# Fitting a nanobody to an ArsR/SmtB family transcription factor

How does a binder hold a surface with few charges to pair with? This site, on an ArsR/SmtB family transcription factor from Demequina, consists largely of helical residues and neighbouring loops, offering alanines, glycines, a tryptophan and backbone polar groups. A nanobody must cover the nonpolar parts without leaving buried polar atoms unpartnered.

Target sequence: MDSPLTALAALAHPVRFAMIDWLVPGGTHAGDLSLSAQAAFGISPARASQHLGVLARAELVDHRPDGTWRWYSINDGGGESVAAWLAEVGLSGRGAGR

Starting nanobody: QVQLQESGGGLVQAGGSLRLSCAKSGRTSNIYLMGWFRQAPGKEREFVAAIYWREGAANYADSVKGRFTILRDKGMNTAYLQMNSLEPEDTAVYYCAAWREGSSGSGYRIFWGQGTQVTVSS

A model of the two together, with the target as the first chain:
Amino acid sequence: MDSPLTALAALAHPVRFAMIDWLVPGGTHAGDLSLSAQAAFGISPARASQHLGVLARAELVDHRPDGTWRWYSINDGGGESVAAWLAEVGLSGRGAGR
Amino acid sequence: QVQLQESGGGLVQAGGSLRLSCAKSGRTSNIYLMGWFRQAPGKEREFVAAIYWREGAANYADSVKGRFTILRDKGMNTAYLQMNSLEPEDTAVYYCAAWREGSSGSGYRIFWGQGTQVTVSS
């Protein structure tokens, strides 16, 4: 059972938020995400890998081997629990009967 | 649709200095970060330095802190990497990169230069 809290906790960090944004145009290799995080946030390669792991464990991203590389992409279903919860509690910005 | 033109590479003796340039052109209004990476033979590409285009805040790899300075000139659409106190271990192909911010649903994109060789002889 995916929980909206699990996905929200994984997104609630500047580095992880940026990693999702970087994947919107399409997937890329883990190395590209790590290098981008180091450039944008001044973090170590190890810290960048830890952030990517948090996203993967929350199932917000998919990852698979691509030759000798590891490919990452957005899991298109990964945000469904958050979207549903926001709508249920009225935080989606669309009010019925407005 | 963003082009990056690198220049300034070459051969320099240990202890010397070199300045790399990377000019951006094309649709550059949404470029928010520019930076430099390097790749030595048989090694993975590594981060060197990056600068936020609007704010001017910079990040550096530990291996270059105090020796390298990244600068930008908004009027020239150019980022610079001033490399001082060069060591043979700094020998690599240096790549410029630029990050374009996305709009809602369009995502971010990374653009790469062609690379320029820096060789530091002992």

All structures and binding outcomes here are computer predictions, not measurements. Numbering is sequential along each chain, rather than by an antibody scheme. Substitutions are always in the binder, and each trial is compared with the template, the best design so far.

## Trial 1: Leu33Ile

Leu33 in CDR1 rests against target Ala39 and Ala40. Can its isomer isoleucine take its place?

Result: A predicted loss. Ile33 keeps Ala40 but loses Ala39, probably because branching nearer the backbone changes its reach.

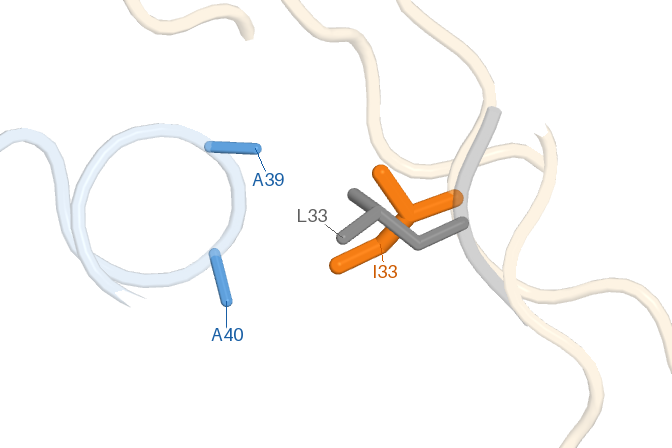
Leu33Ile beside target Ala39 and Ala40, with the old side chain gray, the new one orange and target residues blue. In every panel, a dashed line is a polar contact in that particular model; the text goes by what most predictions agree on, which may be fewer bonds.

## Trial 2: Asn59Asp

Asn59 in CDR2 hydrogen-bonds to the backbone of target Ala39 and Ala40 and touches Gly42. What does aspartate do here?

Result: The predicted loss is large, and no reliable pose emerges. Asparagine can donate hydrogen bonds to backbone carbonyls, whereas aspartate would likely confront them with a negative charge.

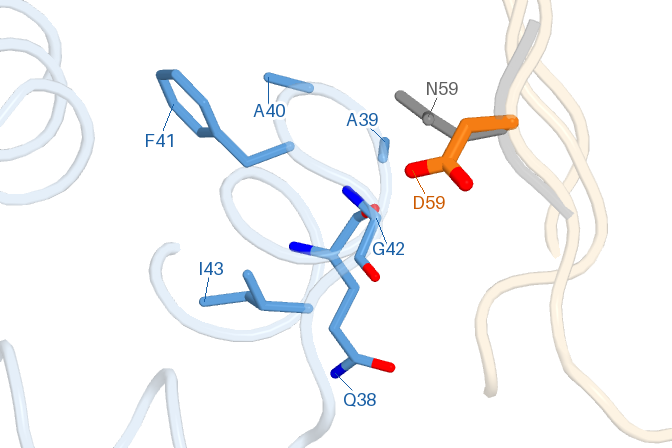
Asn59Asp laid onto the template's pose, near target Ala39, Ala40 and Gly42.

## Trial 3: Ala50Asn and Tyr108Arg

Ala50 in CDR2 meets target Ala39, while Tyr108 in CDR3 lies against target Asp21 and Trp22. How do asparagine and arginine fare?

Result: Together they bring a large predicted loss, leaving the binder's placement uncertain. Asparagine may crowd Ala39, or arginine may suit the Trp22 surface poorly; the effects cannot be separated.

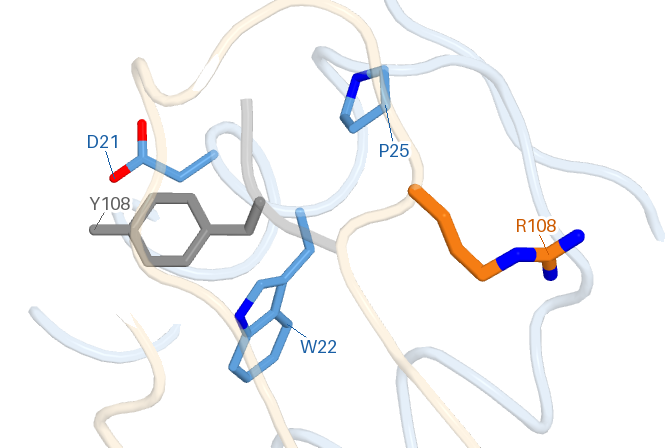
Tyr108Arg laid onto the template's pose, near target Asp21, Trp22 and Pro25.

## Trial 4: Tyr108Ile and Ile110Val

In CDR3, Tyr108 contacts target Asp21 and Trp22, and Ile110 grazes target Ser36. What if both become smaller?

Result: A predicted gain, and the pair enters the template. Ile108 keeps both neighbours and adds a backbone hydrogen bond with Asp21, while Val110 still grazes Ser36. Binder Trp99 now reaches target Trp22, though binder Tyr32 loses its hydrogen bond to it. CDR3 may sit closer, but neither substitution can be credited alone.

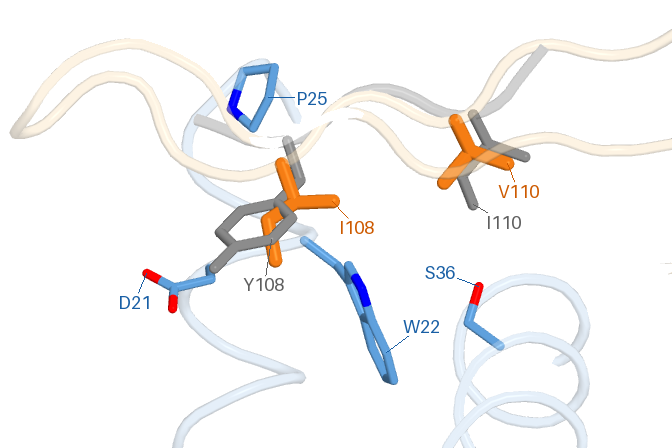
Tyr108Ile and Ile110Val with target Asp21, Trp22, Pro25 and Ser36.

## Trial 5: Ala50Val

Ala50 sets its methyl group against target Ala39. What happens with valine?

Result: This gives a large predicted loss. Val50 still meets Ala39, but the pose shifts: binder Leu33 leaves target Ala39 and Ala40, and binder Arg45 leaves target Leu35. New CDR3 backbone bonds to target Pro25 and Gly26 do not compensate. The space seems too tight for more bulk, as it may be for asparagine.

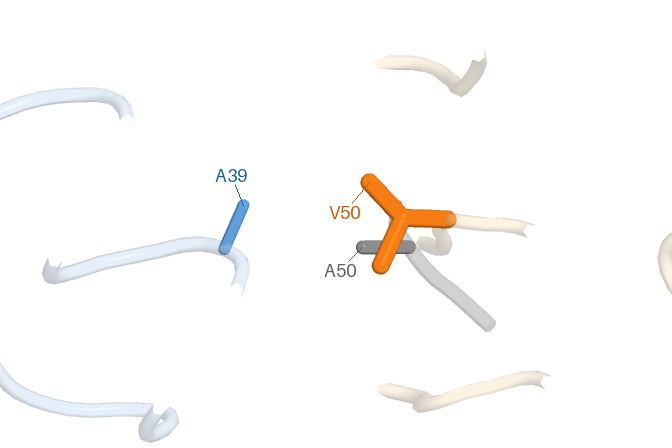
Ala50Val beside target Ala39.

## Trial 6: Ile31Val and Tyr32Phe

In CDR1, Ile31 has no lasting target contact and Tyr32 only brushes target Trp22. Does trimming both matter?

Result: Predicted binding is essentially unchanged, and the template stays. Val31 remains out of contact and Phe32 still brushes Trp22. The pose shifts, with contacts gained at target Gln38, Phe41 and Pro25 perhaps balancing those lost at Leu35, Trp22 and Asp21.

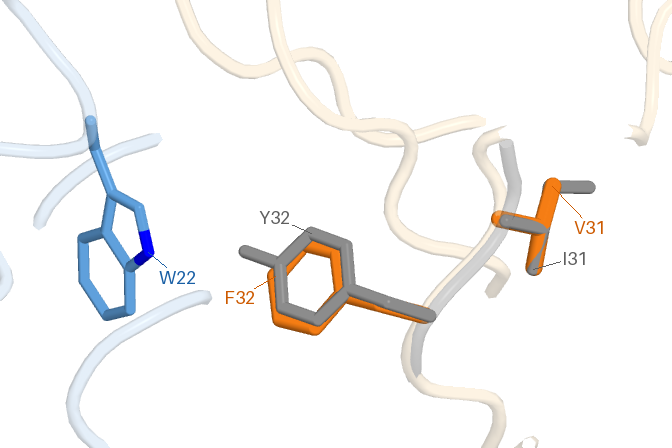
Ile31Val and Tyr32Phe near target Trp22, with the old binder laid onto the new pose.

## Trial 7: Tyr32Phe

Tyr32 lies at the edge of target Trp22. What does removing its hydroxyl alone do?

Result: There is no appreciable predicted change, so Tyr32 stays. Phe32 makes the same glancing contact, and the pose again shifts, trading contacts elsewhere. The hydroxyl appears dispensable in this template.

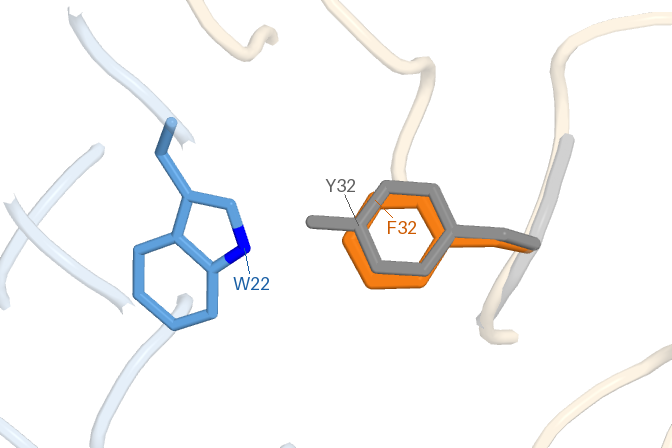
Tyr32Phe near target Trp22, with the old binder laid onto the new pose.

## Trial 8: Trp99Val

Trp99 in CDR3 touches target Trp22, Ser36 and Ala39 and hydrogen-bonds to Ser36. How does the much smaller valine compare?

Result: The trial yields a predicted gain, and Val99 joins the template. Valine touches only Ser36. As the pose shifts, binder Tyr32 settles against target Trp22, and framework Phe37 and Phe47 reach target Gln38 and Gly42, respectively. Binder Arg45 loses target Leu35, and binder Ile108 loses target Asp21. The bulky indole may have prevented a better overall fit.

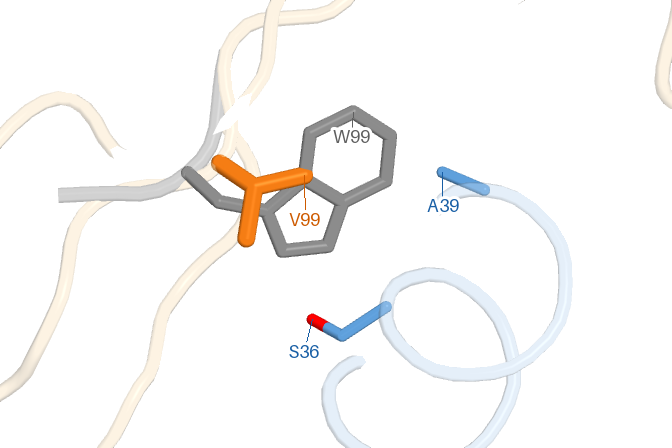
Trp99Val near target Ser36 and Ala39, with the old binder laid onto the new pose.

## Trial 9: Gly102Tyr

Gly102 in CDR3 lightly touches target Pro25. What follows from placing tyrosine there?

Result: A large loss is predicted. Tyr102 does lie against Pro25, but backbone hydrogen bonds disappear between binder Gly105 and Pro25, and between binder Val110 and target Asp32. The loop may need glycine's flexibility or small size to hold its shape.

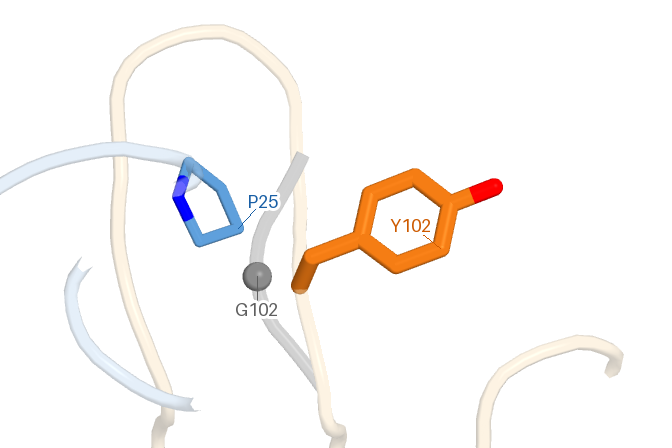
Gly102Tyr beside target Pro25.

## Trial 10: Glu101Met

Glu101 in CDR3 has no consistent partner on the target. What difference does methionine make?

Result: It brings a predicted gain and is carried into the template. Met101 lies against target Trp22, where a flexible, nonpolar chain probably covers the indole more readily than a carboxylate can.

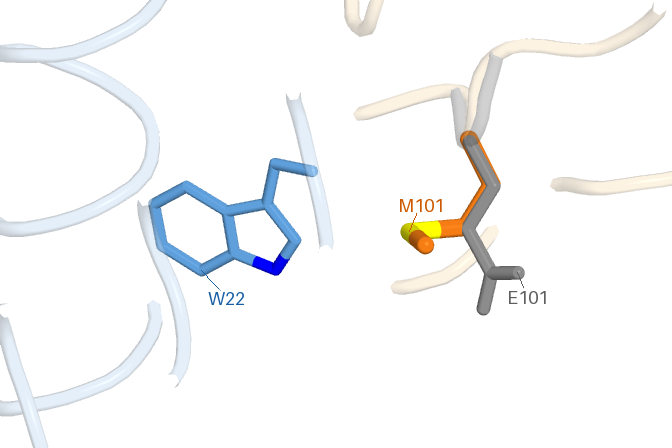
Glu101Met beside target Trp22.

## Trial 11: Ser106Ile and Gly107Val

In CDR3, Ser106 skims target Pro25 and Gly26, and Gly107 shares a backbone hydrogen bond with target Gly27. How do branched hydrophobic residues behave here?

Result: The pair causes a large predicted loss, with no dependable pose. Either side chain could obstruct the close approach of the two backbones or distort the loop.

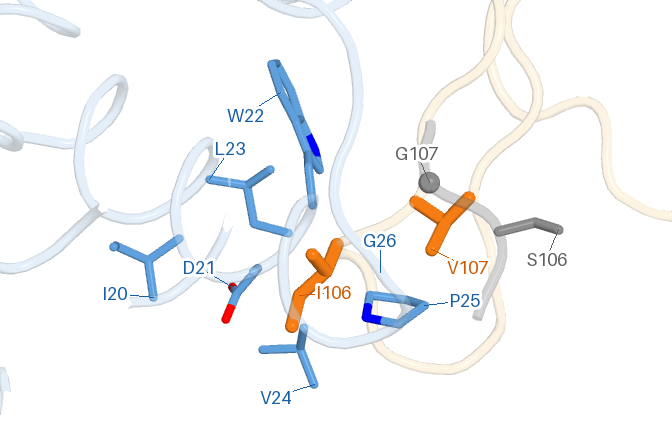
Ser106Ile and Gly107Val laid onto the template's pose, along target Ile20 through Gly26.

## Trial 12: Leu33Phe and Tyr52Leu

Leu33 covers target Ala39 and Ala40, while Tyr52 in CDR2 touches Ala40 and hydrogen-bonds to its backbone. What if the aromatic and aliphatic roles are exchanged?

Result: A large predicted loss follows. Phe33 retains both alanines, but Leu52 falls out of contact, and binder Asn59, Val99 and Val110 each lose an interaction. The missing tyrosine bond is a plausible cause, although Phe33 may contribute.

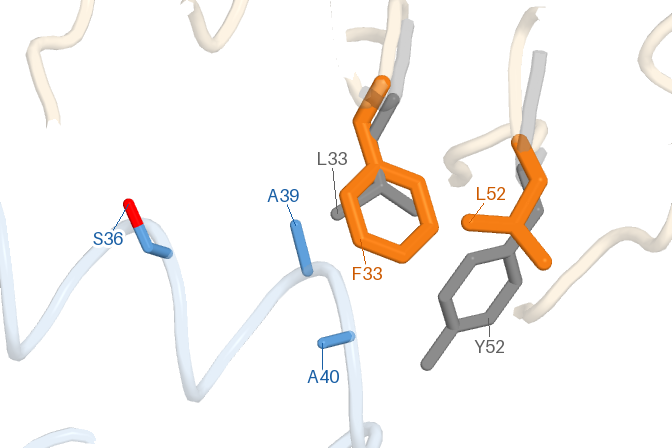
Leu33Phe and Tyr52Leu with target Ser36, Ala39 and Ala40.

## Trial 13: Ile108Ala

Ile108 now sits against target Trp22 and Ser36, with a backbone hydrogen bond to Thr28. How does alanine perform?

Result: The outcome is a large predicted loss. Ala108 keeps Trp22 and Thr28 and gains a backbone bond with Trp22, but no longer reaches Ser36. Isoleucine probably fills space that a methyl group leaves empty.

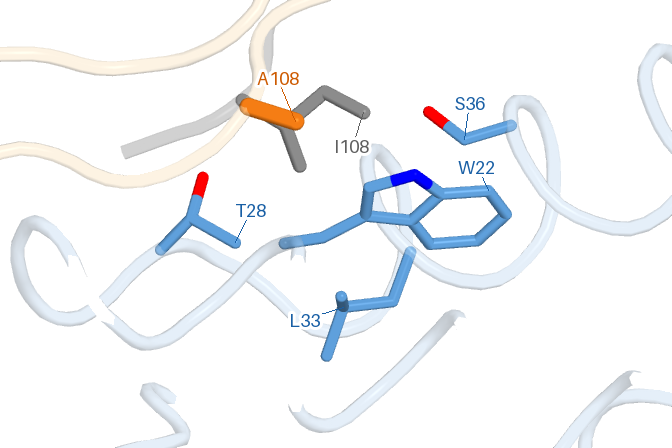
Ile108Ala among target Trp22, Thr28, Leu33 and Ser36.

## Trial 14: Asn59Gln and Gly102Asp

Asn59 bonds to the backbone of target Ala39 and Ala40 and now touches Phe41, while Gly102 grazes target Pro25. What do glutamine and aspartate change?

Result: They produce a predicted loss. Gln59 touches Ala40 and Phe41 without the hydrogen bonds, suggesting its amide reaches too far. Asp102 still grazes Pro25, but binder Val110 loses its bond to target Asp32, as it does with Tyr102. Either substitution could be responsible.

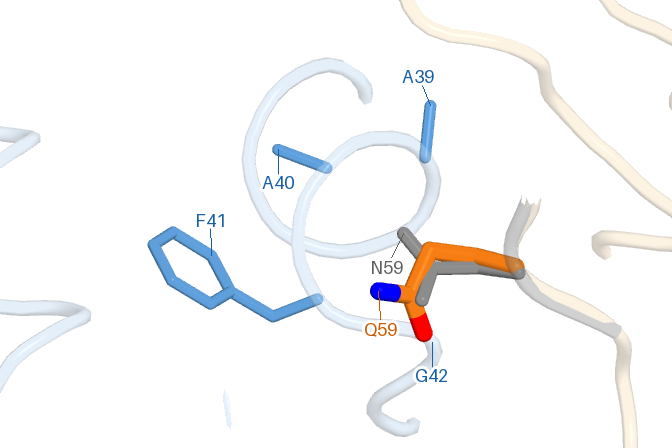
Asn59Gln with target Ala39, Ala40, Phe41 and Gly42.

## Trial 15: Val110Thr

Val110 contacts target Leu35 and hydrogen-bonds through the backbone to target Asp32. Is the similarly shaped threonine equivalent?

Result: A loss is predicted. Thr110 keeps the backbone bond and adds another hydrogen bond to Asp32, but gives up Leu35. An exposed polar bond, competing with water, is probably worth less than that nonpolar contact.

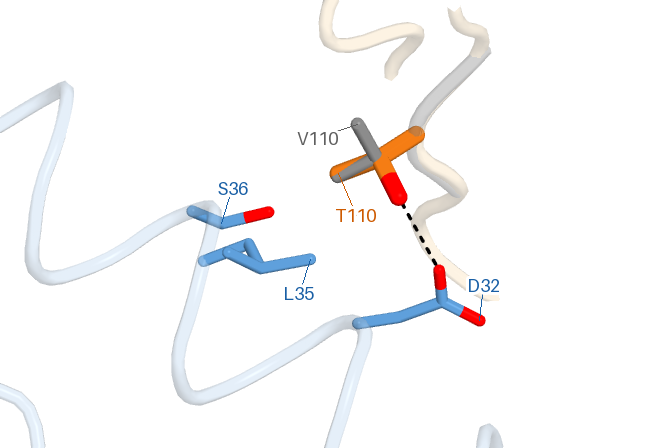
Val110Thr with target Asp32, Leu35 and Ser36.

## Trial 16: Asn59Trp and Arg109Thr

Asn59 bonds to the backbone of target Ala39 and Ala40, and Arg109 in CDR3 has marginal contact with target Asp32. What comes of tryptophan and threonine?

Result: The predicted loss is large, and the complex has no well-defined arrangement. Tryptophan is unlikely to reproduce asparagine's compact bonding geometry, consistent with the other substitutions there, but Thr109's share is unknown.

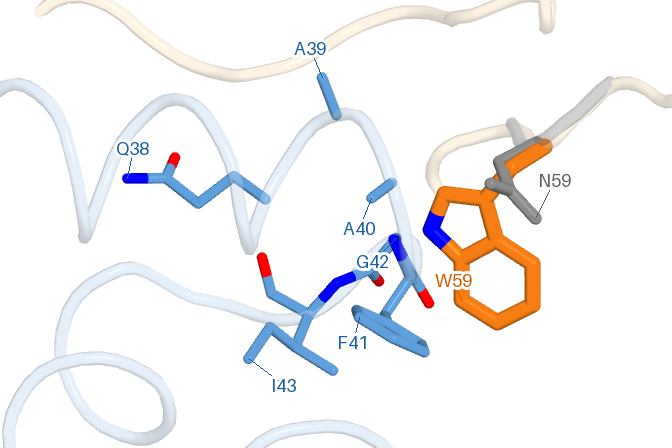
Asn59Trp laid onto the template's pose, near target Gln38 through Ile43.

## Trial 17: Tyr32His and Arg109Ile

Tyr32 now leans on target Trp22, while Arg109 brushes target Asp32. How do histidine and isoleucine fit?

Result: Together they give a large predicted loss. His32 loses steady contact, and Ile109 only brushes Asp32. Binder Val110 now touches Asp32 but loses its bond to it and its contact with target Leu35. A smaller, more polar ring may cover Trp22 poorly, or removing arginine may unsettle CDR3 beside the aspartate.

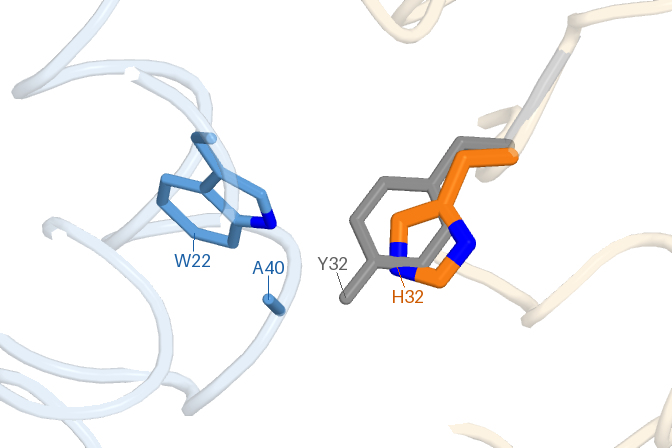
Tyr32His with target Trp22 and Ala40.

## What the predictions favor

The best design is the template from trial 10, carrying Trp99Val, Glu101Met, Tyr108Ile and Ile110Val. It shows a large predicted gain over the start, with a confidently modelled interface.

Final nanobody: QVQLQESGGGLVQAGGSLRLSCAKSGRTSNIYLMGWFRQAPGKEREFVAAIYWREGAANYADSVKGRFTILRDKGMNTAYLQMNSLEPEDTAVYYCAAVRMGSSGSGIRVFWGQGTQVTVSS

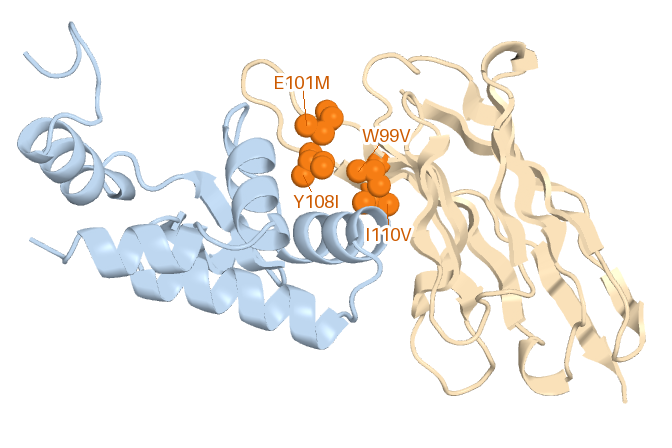
The final complex, with the target pale blue, the binder pale orange and side chains that differ from the start as orange spheres.

Around target Ala39 and Ala40, the predictions favor an exact fit: binder Leu33 and a small Ala50 against the methyl groups, with Asn59 and probably Tyr52 supplying hydrogen bonds to the backbone. Framework Phe37, Phe47 and Trp112 extend the cover across target Leu35, Gln38 and Gly42.

Around target Trp22, Ser36 and Leu35, they favor moderately sized nonpolar residues in CDR3, namely Val99, Met101, Ile108 and Val110, alongside the ring of Tyr32. Binder Gly105 and Gly107 pair backbone to backbone with target Pro25 and Gly27, and Gly102 appears to support that loop shape.

The predictions argue against bulk at binder positions 50, 99 and 102, a negative charge at 59, a side chain as short as alanine at 108 and a polar one at 110. An added contact seems useful only when the surrounding fit survives it.